Interviewer: The target is catechol 2,3-dioxygenase from Bacteroidota: MCSISLEDNTNKTNFIMKYHPLSIRPFLGAEDFELSRNFYRYIGFQEVLLGAHLSLFKVGEFGFYLQHAYVKDWIENTMVFMEVENLDQLFEDYSLLDLQKKYKKVRLIPIRTQPWGRAFFLHDPSGILWHFGVFNKQ

The starting antibody Fv, numbered sequentially along each chain, is: VH: EVQLVQSGAEVKKPGESLRISCKGSGYTSNKYYISWVRQMPGKGLEWMGRIYLGNSATNYSPSFQGHVTLSADKSISTAYLQWSSLKASDTAIYYCARDLDIFFDPEDSWGQGTLVTVSS VL: DIQMTQSPSSLSASVGDRVTITCRASQSNDFLLNWYQQKPGKAPKLLIYADHIRLSGVPSRFSGRLSGTDFTLTISSLQPEDFATYYCQQDYDTSSTFGQGTKVEIK

Predicted complex (target, then binder):
């Protein structure tokens, strides 16, 4: 008996996302939720408080959820990269806020040059490491 | 597999010149820095300077400026550490290491070390 | 004057002890701090970078933190394989400085 099978297609490629998501937002933890809320408002994120233990923080079209949850190894190994067009001006603006005087655990590290581009670094109050950077052209 | 392979041990006399090498393999480009680190017998680590393989730009520790020369040959992905006139106090193990890039490549990469012995 | 002051210079401890090693920067906070482990006859091995981020494969008993002006490396429960010399490193944009080292000896 001959077996003939016709498939509409044989998938030989990986799935390609063809839909347009409206957002994608990580959850970031906080050791001191209220302190972290204060911090992110102070550095210019727009907050939408969602509950006693959760806030949405936005800048432009991007955002993240701040969660009142702290697992040391998870949070202290969390890194975020924000690609920006005006890196030098942003660093100067953040420098003028005296973040290290206002927030005990926060460190603002000056712009450094890497083979791929330029970036400065900011430890948030819980140990999340922010990169603010620009890639080299071409 | 990404790795740094250094040239072999050297036994020299004071006043002689020497160049030791550090060859990178498994890297996709020459867009990285190589640092050189000295460790004298029984002593700690001392950062000597670094060189960018892409264009041979250098930065020296003040303690080593003028004492050693860093150079590179990007065509063979190799960095060099050179003395024009060795002293007995140059007896040490010399490591090369790729500078940490915490965004693209946080992996630790050190050569195996080159023992340089300078004695009369 | 970029000097990393590391303390203690040596210590002895028993398996299971909590060990803390401290590095104090002599200058401003324009560096990222790294911690290395070195065993005799071997190249240094990175444990912690950017103050507190643990490199993949490093046991969770190793942790880094900033307290006031002091950077610390803590080994929460010392193991026999942790006998080594530990170095902090100030990692500046174009330069670097190592601390003097702390030799950890197992009793």
């Amino acid at each position: 008996m001959c077996s003939i099978s016709l498939e509409d297609n044989t998938n030989k490629t990986n799935f390609i996302m063809k839909y347009h998501p409206l957002s994608i937002r990580p959850f970031l933890g906080a050791e001191d939720f209220e302190l972290s809320r204060n911090f992110y408002r102070y550095i210019g994120f727009q907050e939408v408080l969602l509950g006693a233990h959760l806030s949405l923080f936005k800048v432009g079209e991007f955002g993240f959820y701040l969660q009142h949850a702290y697992v040391k190894d998870w949070i202290e190994n969390t890194m975020v990269f924000m690609e920006v067009e005006n890196l030098d001006q942003l660093f100067e603006d953040y420098s003028l806020l005296d973040l290290q005087k206002k927030y005990k655990k926060v460190r603002l590290i000056p712009i450094r040059t890497q083979p791929w581009g330029r970036a400065f670094f900011l430890h948030d109050p819980s140990g999340i490491l922010w990169h603010f950077g620009v890639f080299n052209k071409q | 597999e990404v790795q740094l392979v250094q040239s072999g041990a050297e036994v020299k006399k004071p006043g002689e010149s020497l160049r030791i090498s550090c060859k990178g393999s498994g890297y996709t480009s020459n867009k990285y820095y190589i640092s050189w680190v000295r460790q004298m017998p029984g002593k700690g680590l001392e950062w000597m300077g670094r060189i960018y393989l892409g264009n041979s730009a250098t930065n020296y520790s003040p303690s080593f400026q003028g004492h050693v020369t860093l150079s590179a040959d990007k065509s063979i992905s190799t960095a060099y550490l050179q003395w024009s006139s060795l002293k007995a106090s140059d007896t040490a193990i010399y490591y090369c290491a790729r500078d940490l890039d915490i965004f693209f490549d946080p992996e630790d990469s050190w050569g195996q070390g080159t023992l340089v012995t300078v004695s009369s | 004057d970029i000097q990393m002051t590391q303390s203690p210079s040596s210590l002895s401890a028993s398996v299971g002890d909590r060990v803390t090693i401290t590095c104090r920067a002599s200058q401003s906070n324009d560096f990222l701090l790294n911690w290395y482990q070195q065993k005799p006859g071997k190249a240094p091995k990175l444990l912690i970078y950017a103050d507190h981020i643990r490199l993949s494969g490093v046991p969770s008993r190793f942790s880094g933190r900033l307290s006031g002006t002091d950077f610390t490396l803590t080994i929460s429960s010392l193991q026999p394989e942790d006998f080594a010399t530990y170095y902090c490193q100030q990692d500046y944009d174009t330069s670097s400085t190592f601390g003097q080292g702390t030799k950890v000896e197992i009793k």

Designer: Every structure and binding effect discussed here is computed, not measured.

Interviewer: What happens with light-chain N29H+L32M+D93K?

Designer: Predicted affinity is far lower, so the start remains the working design. Originally, light-chain N29 only brushes the target, L32 rests against target I109, R112 and F121, and light-chain D93 contacts target R112 and T113. Lysine near that arginine may be repelled, but the mutant cannot be placed reliably, leaving the cause uncertain.

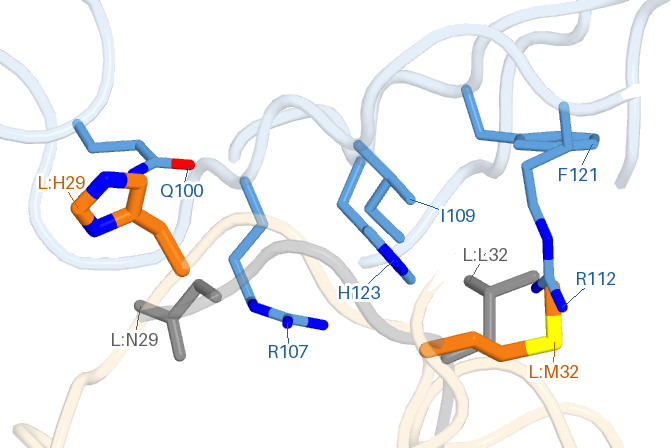
Light-chain L32M and N29H near target R107, I109, R112 and F121, with old side chains gray, new ones orange and target residues blue. Here and below, any dashes link polar atoms that lie close in one sampled model; the text follows the consensus of the predictions, so the two can differ.

Interviewer: And heavy-chain L100Y + light-chain L32N?

Designer: Again predicted affinity is much lower, with no dependable binding geometry. Heavy-chain L100 only grazes target Q114. Light-chain L32 occupies a largely hydrophobic patch that polar asparagine probably suits poorly, though either substitution could be responsible.

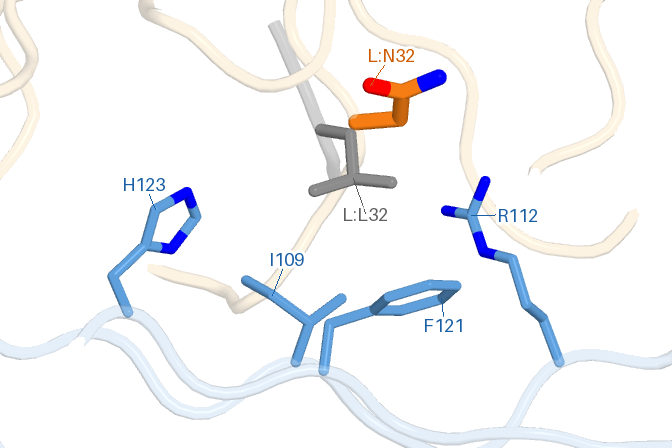
Light-chain L32N, overlaid on the working design's pose, beside target I109, R112 and F121.

Interviewer: What about heavy-chain D101P?

Designer: This mutant has lower predicted affinity. Aspartate hydrogen-bonds to target W116, whereas proline merely skims target Q114. Heavy-chain Y33 and Y52 also leave target P115, suggesting that proline's rigid backbone shifts the surrounding fit.

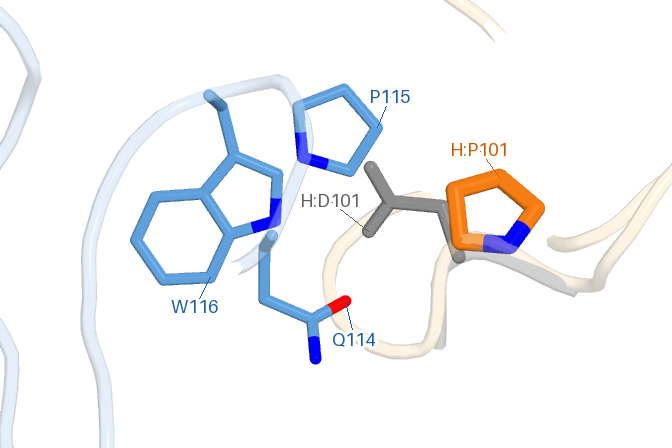
Heavy-chain D101P with target Q114, P115 and W116.

Interviewer: How does heavy-chain F104L fare?

Designer: Predicted affinity is higher, and this becomes the working design. Phenylalanine lies against target W116 and F135, while the smaller, still hydrophobic leucine keeps only W116. The contacts do not explain the gain.

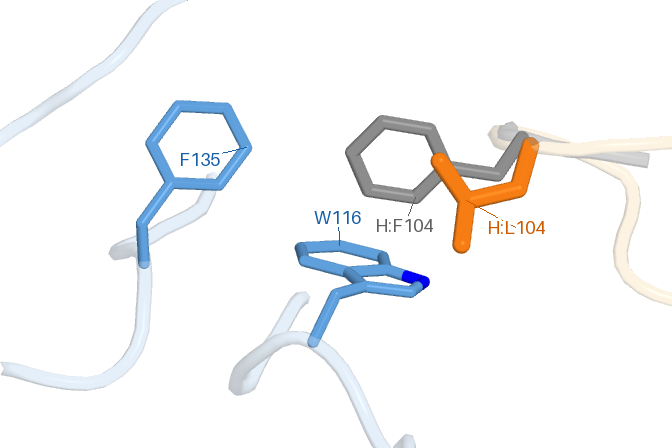
Heavy-chain F104L beside target W116 and F135.

Interviewer: What does heavy-chain K31R+Y33R+D101E do?

Designer: It leaves predicted affinity far lower. Heavy-chain position 31 stays peripheral. Heavy-chain R33 trades packing against target P115 for a hydrogen bond to the target T113 backbone, but it and heavy-chain R50 now sit near target R112, where repulsion is plausible. Heavy-chain E101 contacts target P115 instead of bonding to W116, and heavy-chain L104 loses that tryptophan too.

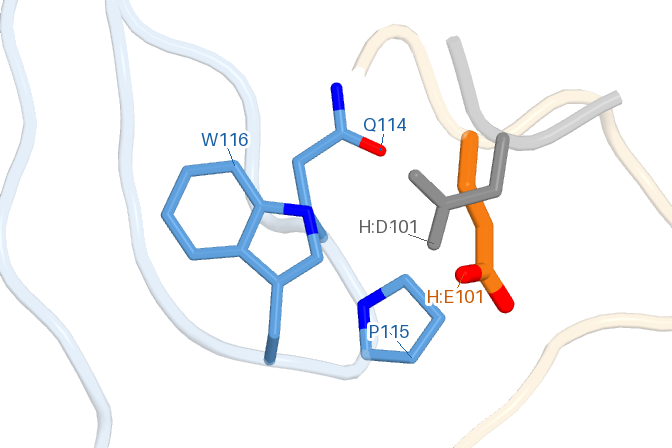
Heavy-chain D101E near target Q114, P115 and W116.

Interviewer: And light-chain H52N+I53K?

Designer: The pair gives higher predicted affinity and is carried forward. Light-chain N52 gives up histidine's packing, but keeps the hydrogen bond to the target G127 backbone and bonds to the target E76 side chain. Light-chain K53 retains isoleucine's contacts with target M79 and L129 while adding hydrogen bonds to the backbones of target E76 and G127. Lysine's hydrocarbon stem and charged tip seem suited to this mixed surface. Light-chain R65 also gains a salt bridge with target E31, and neither substitution can take sole credit.

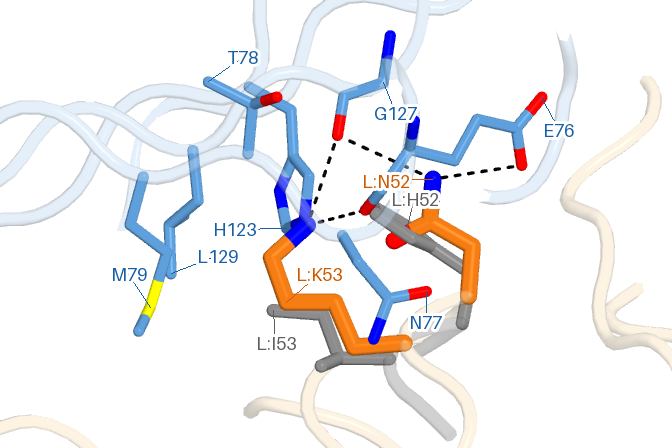
Light-chain H52N and I53K among target E76, N77, M79, G127 and L129.

Interviewer: What comes of heavy-chain F103E + light-chain F31M?

Designer: A much lower predicted affinity. Heavy-chain F103 nestles among target F81, W116, H131 and F135. Glutamate stays there and hydrogen-bonds to H131, but burying a charge among aromatic rings is probably costly. Light-chain M31 preserves the backbone bond to target R107, yet may share the blame.

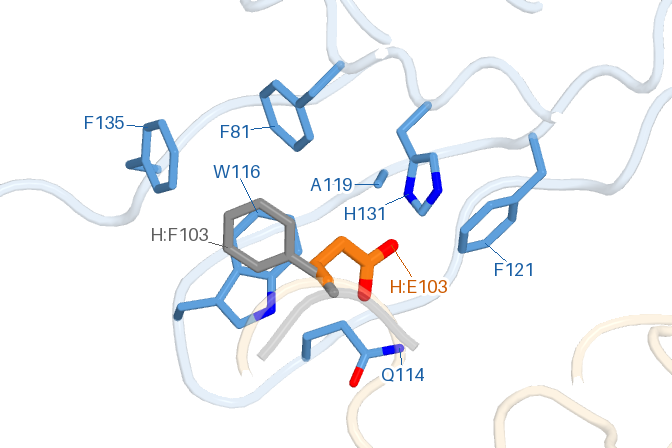
Heavy-chain F103E amid target F81, W116, F121, H131 and F135.

Interviewer: How about heavy-chain D101S + light-chain R54N?

Designer: Predicted affinity comes out lower. Serine loses the hydrogen bond to target W116. Asparagine keeps the backbone bond to target N77 but, being neutral, forfeits the salt bridge with target D73. Either loss could matter.

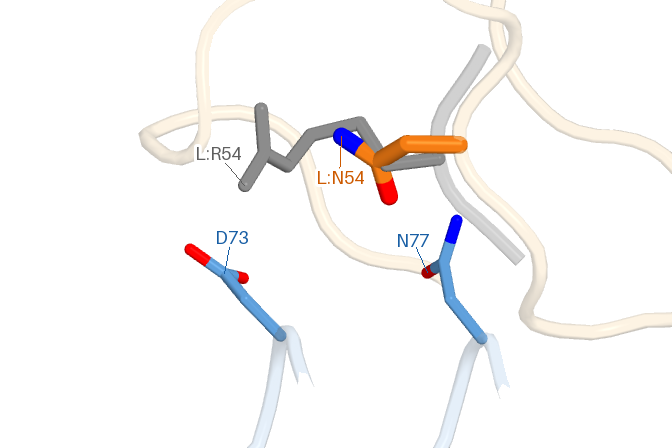
Light-chain R54N with target D73 and N77.

Interviewer: What happens with heavy-chain L104F + light-chain L32F+D93E?

Designer: Predicted affinity is higher, making this the working design. Light-chain L32 by now packs only against target F121, whereas F32 reaches target I109, R112, F121 and L129, so the ring plausibly fills the patch better. Light-chain E93 stays against target R112 and recovers a hydrogen bond to the target T113 backbone. Heavy-chain position 104 returns to phenylalanine, still against target W116. The three contributions cannot be separated.

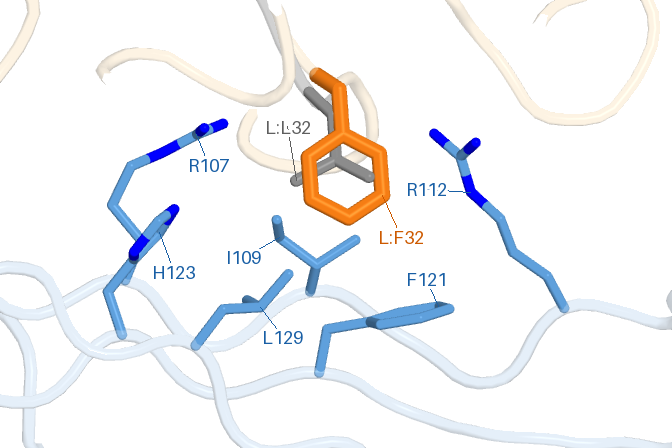
Light-chain L32F beside target I109, R112, F121 and L129.

Interviewer: And heavy-chain F103Y + light-chain D51L?

Designer: Here predicted affinity is far lower, and the mutant's placement is uncertain. Leucine cannot reproduce aspartate's salt bridge with target R107 or its hydrogen bond to target H123. Tyrosine's hydroxyl may also fit badly where phenylalanine meets target F81, W116 and F135.

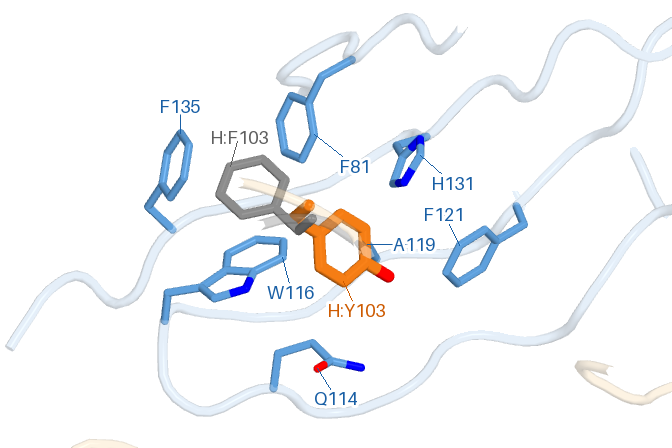
Heavy-chain F103Y among target F81, W116, H131 and F135.

Interviewer: What about light-chain A50N+D91N?

Designer: That mutant's predicted affinity is much lower. Light-chain position 50 still only skirts target H123 and L129, and light-chain position 91 keeps its backbone bond to target R112. Removing a negative charge near that arginine may hurt, as may the hydrogen bonds lost by light-chain N29 and N52.

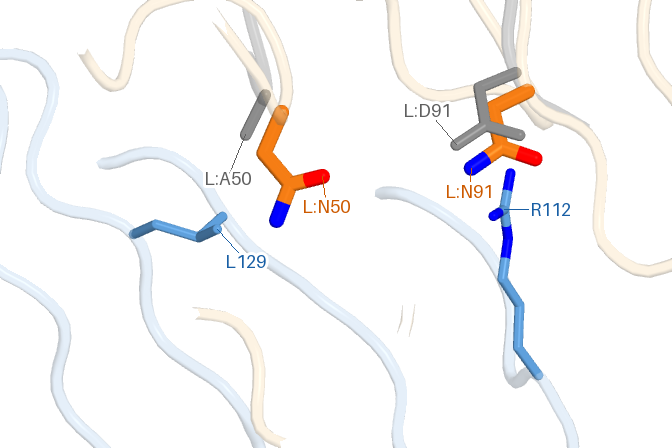
Light-chain A50N and D91N with target R112 and L129.

Interviewer: How does light-chain Y92I turn out?

Designer: Predicted affinity is lower. Both side chains make only glancing contact with target R112, so the effect may be indirect: light-chain N29 and G68 lose their bonds to the backbones of target L108 and K104, respectively.

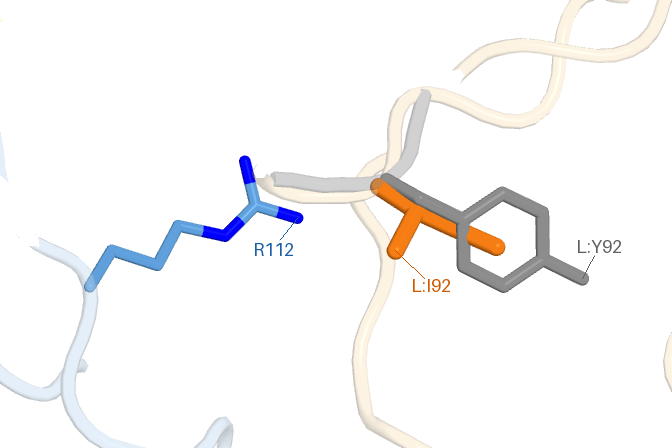
Light-chain Y92I near target R112.

Interviewer: What does light-chain F31L do?

Designer: It also gives lower predicted affinity. The backbone bond to target R107 survives, but light-chain N29 loses its hydrogen bonds to target R107 and L108. The ring may help hold this loop in shape.

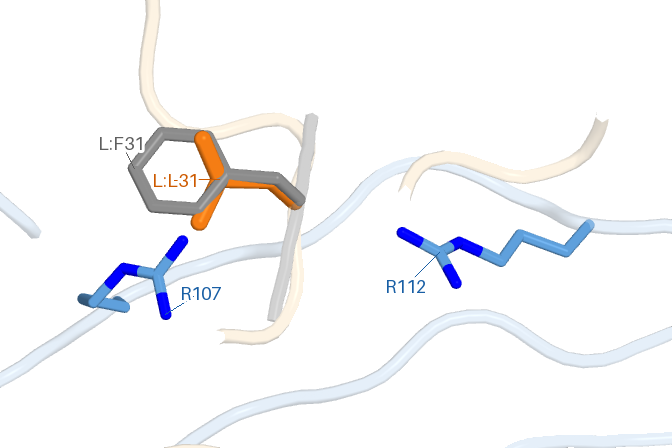
Light-chain F31L with target R107 and R112.

Interviewer: And light-chain F31R?

Designer: Predicted affinity is far lower, with no trustworthy pose to show whether the backbone bond to target R107 remains. If phenylalanine supports the loop, flexible, charged arginine may replace it even less well than leucine.

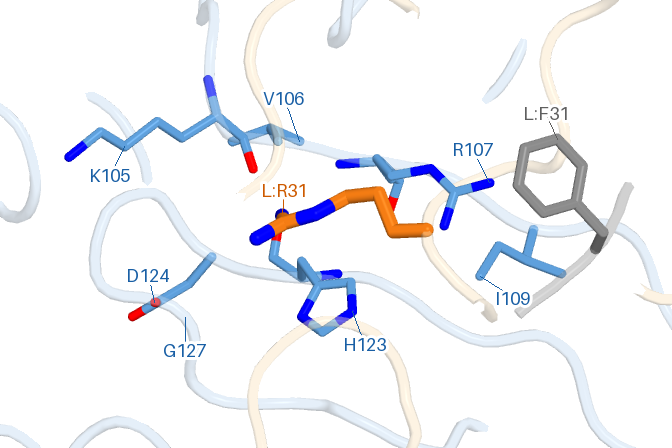
Light-chain F31R, overlaid on the working design's pose, near target K105, R107, I109 and H123.

Interviewer: Which design comes out best overall?

Designer: The one carrying light-chain L32F+H52N+I53K+D93E, with heavy-chain F104 restored. Its predicted affinity is far higher than the start's, and its interface is modelled confidently. Its sequence is: VH: EVQLVQSGAEVKKPGESLRISCKGSGYTSNKYYISWVRQMPGKGLEWMGRIYLGNSATNYSPSFQGHVTLSADKSISTAYLQWSSLKASDTAIYYCARDLDIFFDPEDSWGQGTLVTVSS VL: DIQMTQSPSSLSASVGDRVTITCRASQSNDFFLNWYQQKPGKAPKLLIYADNKRLSGVPSRFSGRLSGTDFTLTISSLQPEDFATYYCQQDYETSSTFGQGTKVEIK

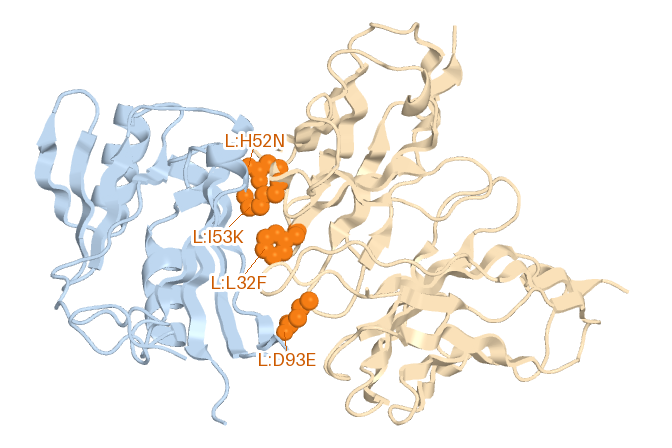
The whole final complex, with the target pale blue, the binder pale orange and side chains differing from the start as orange spheres.

Interviewer: So what does this target want from a binder?

Designer: The predictions favor phenylalanine at heavy-chain 103 against target F81, W116 and F135, a hydrophobic neighbor at heavy-chain 104, and an aromatic ring at light-chain 32 over target I109, F121 and L129. Around these, they favor complementary charges: light-chain D51 for target R107, light-chain R54 for target D73, and light-chain D91 and E93 near target R112. Light-chain N52 and K53 supply hydrogen-bond donors for target E76 and G127.

They also favor keeping heavy-chain D101 and light-chain F31 and Y92, where single substitutions lower predicted affinity. They disfavor polar groups in the hydrophobic patches and added positive charge near target R112, although those lessons are inferred from combined substitutions.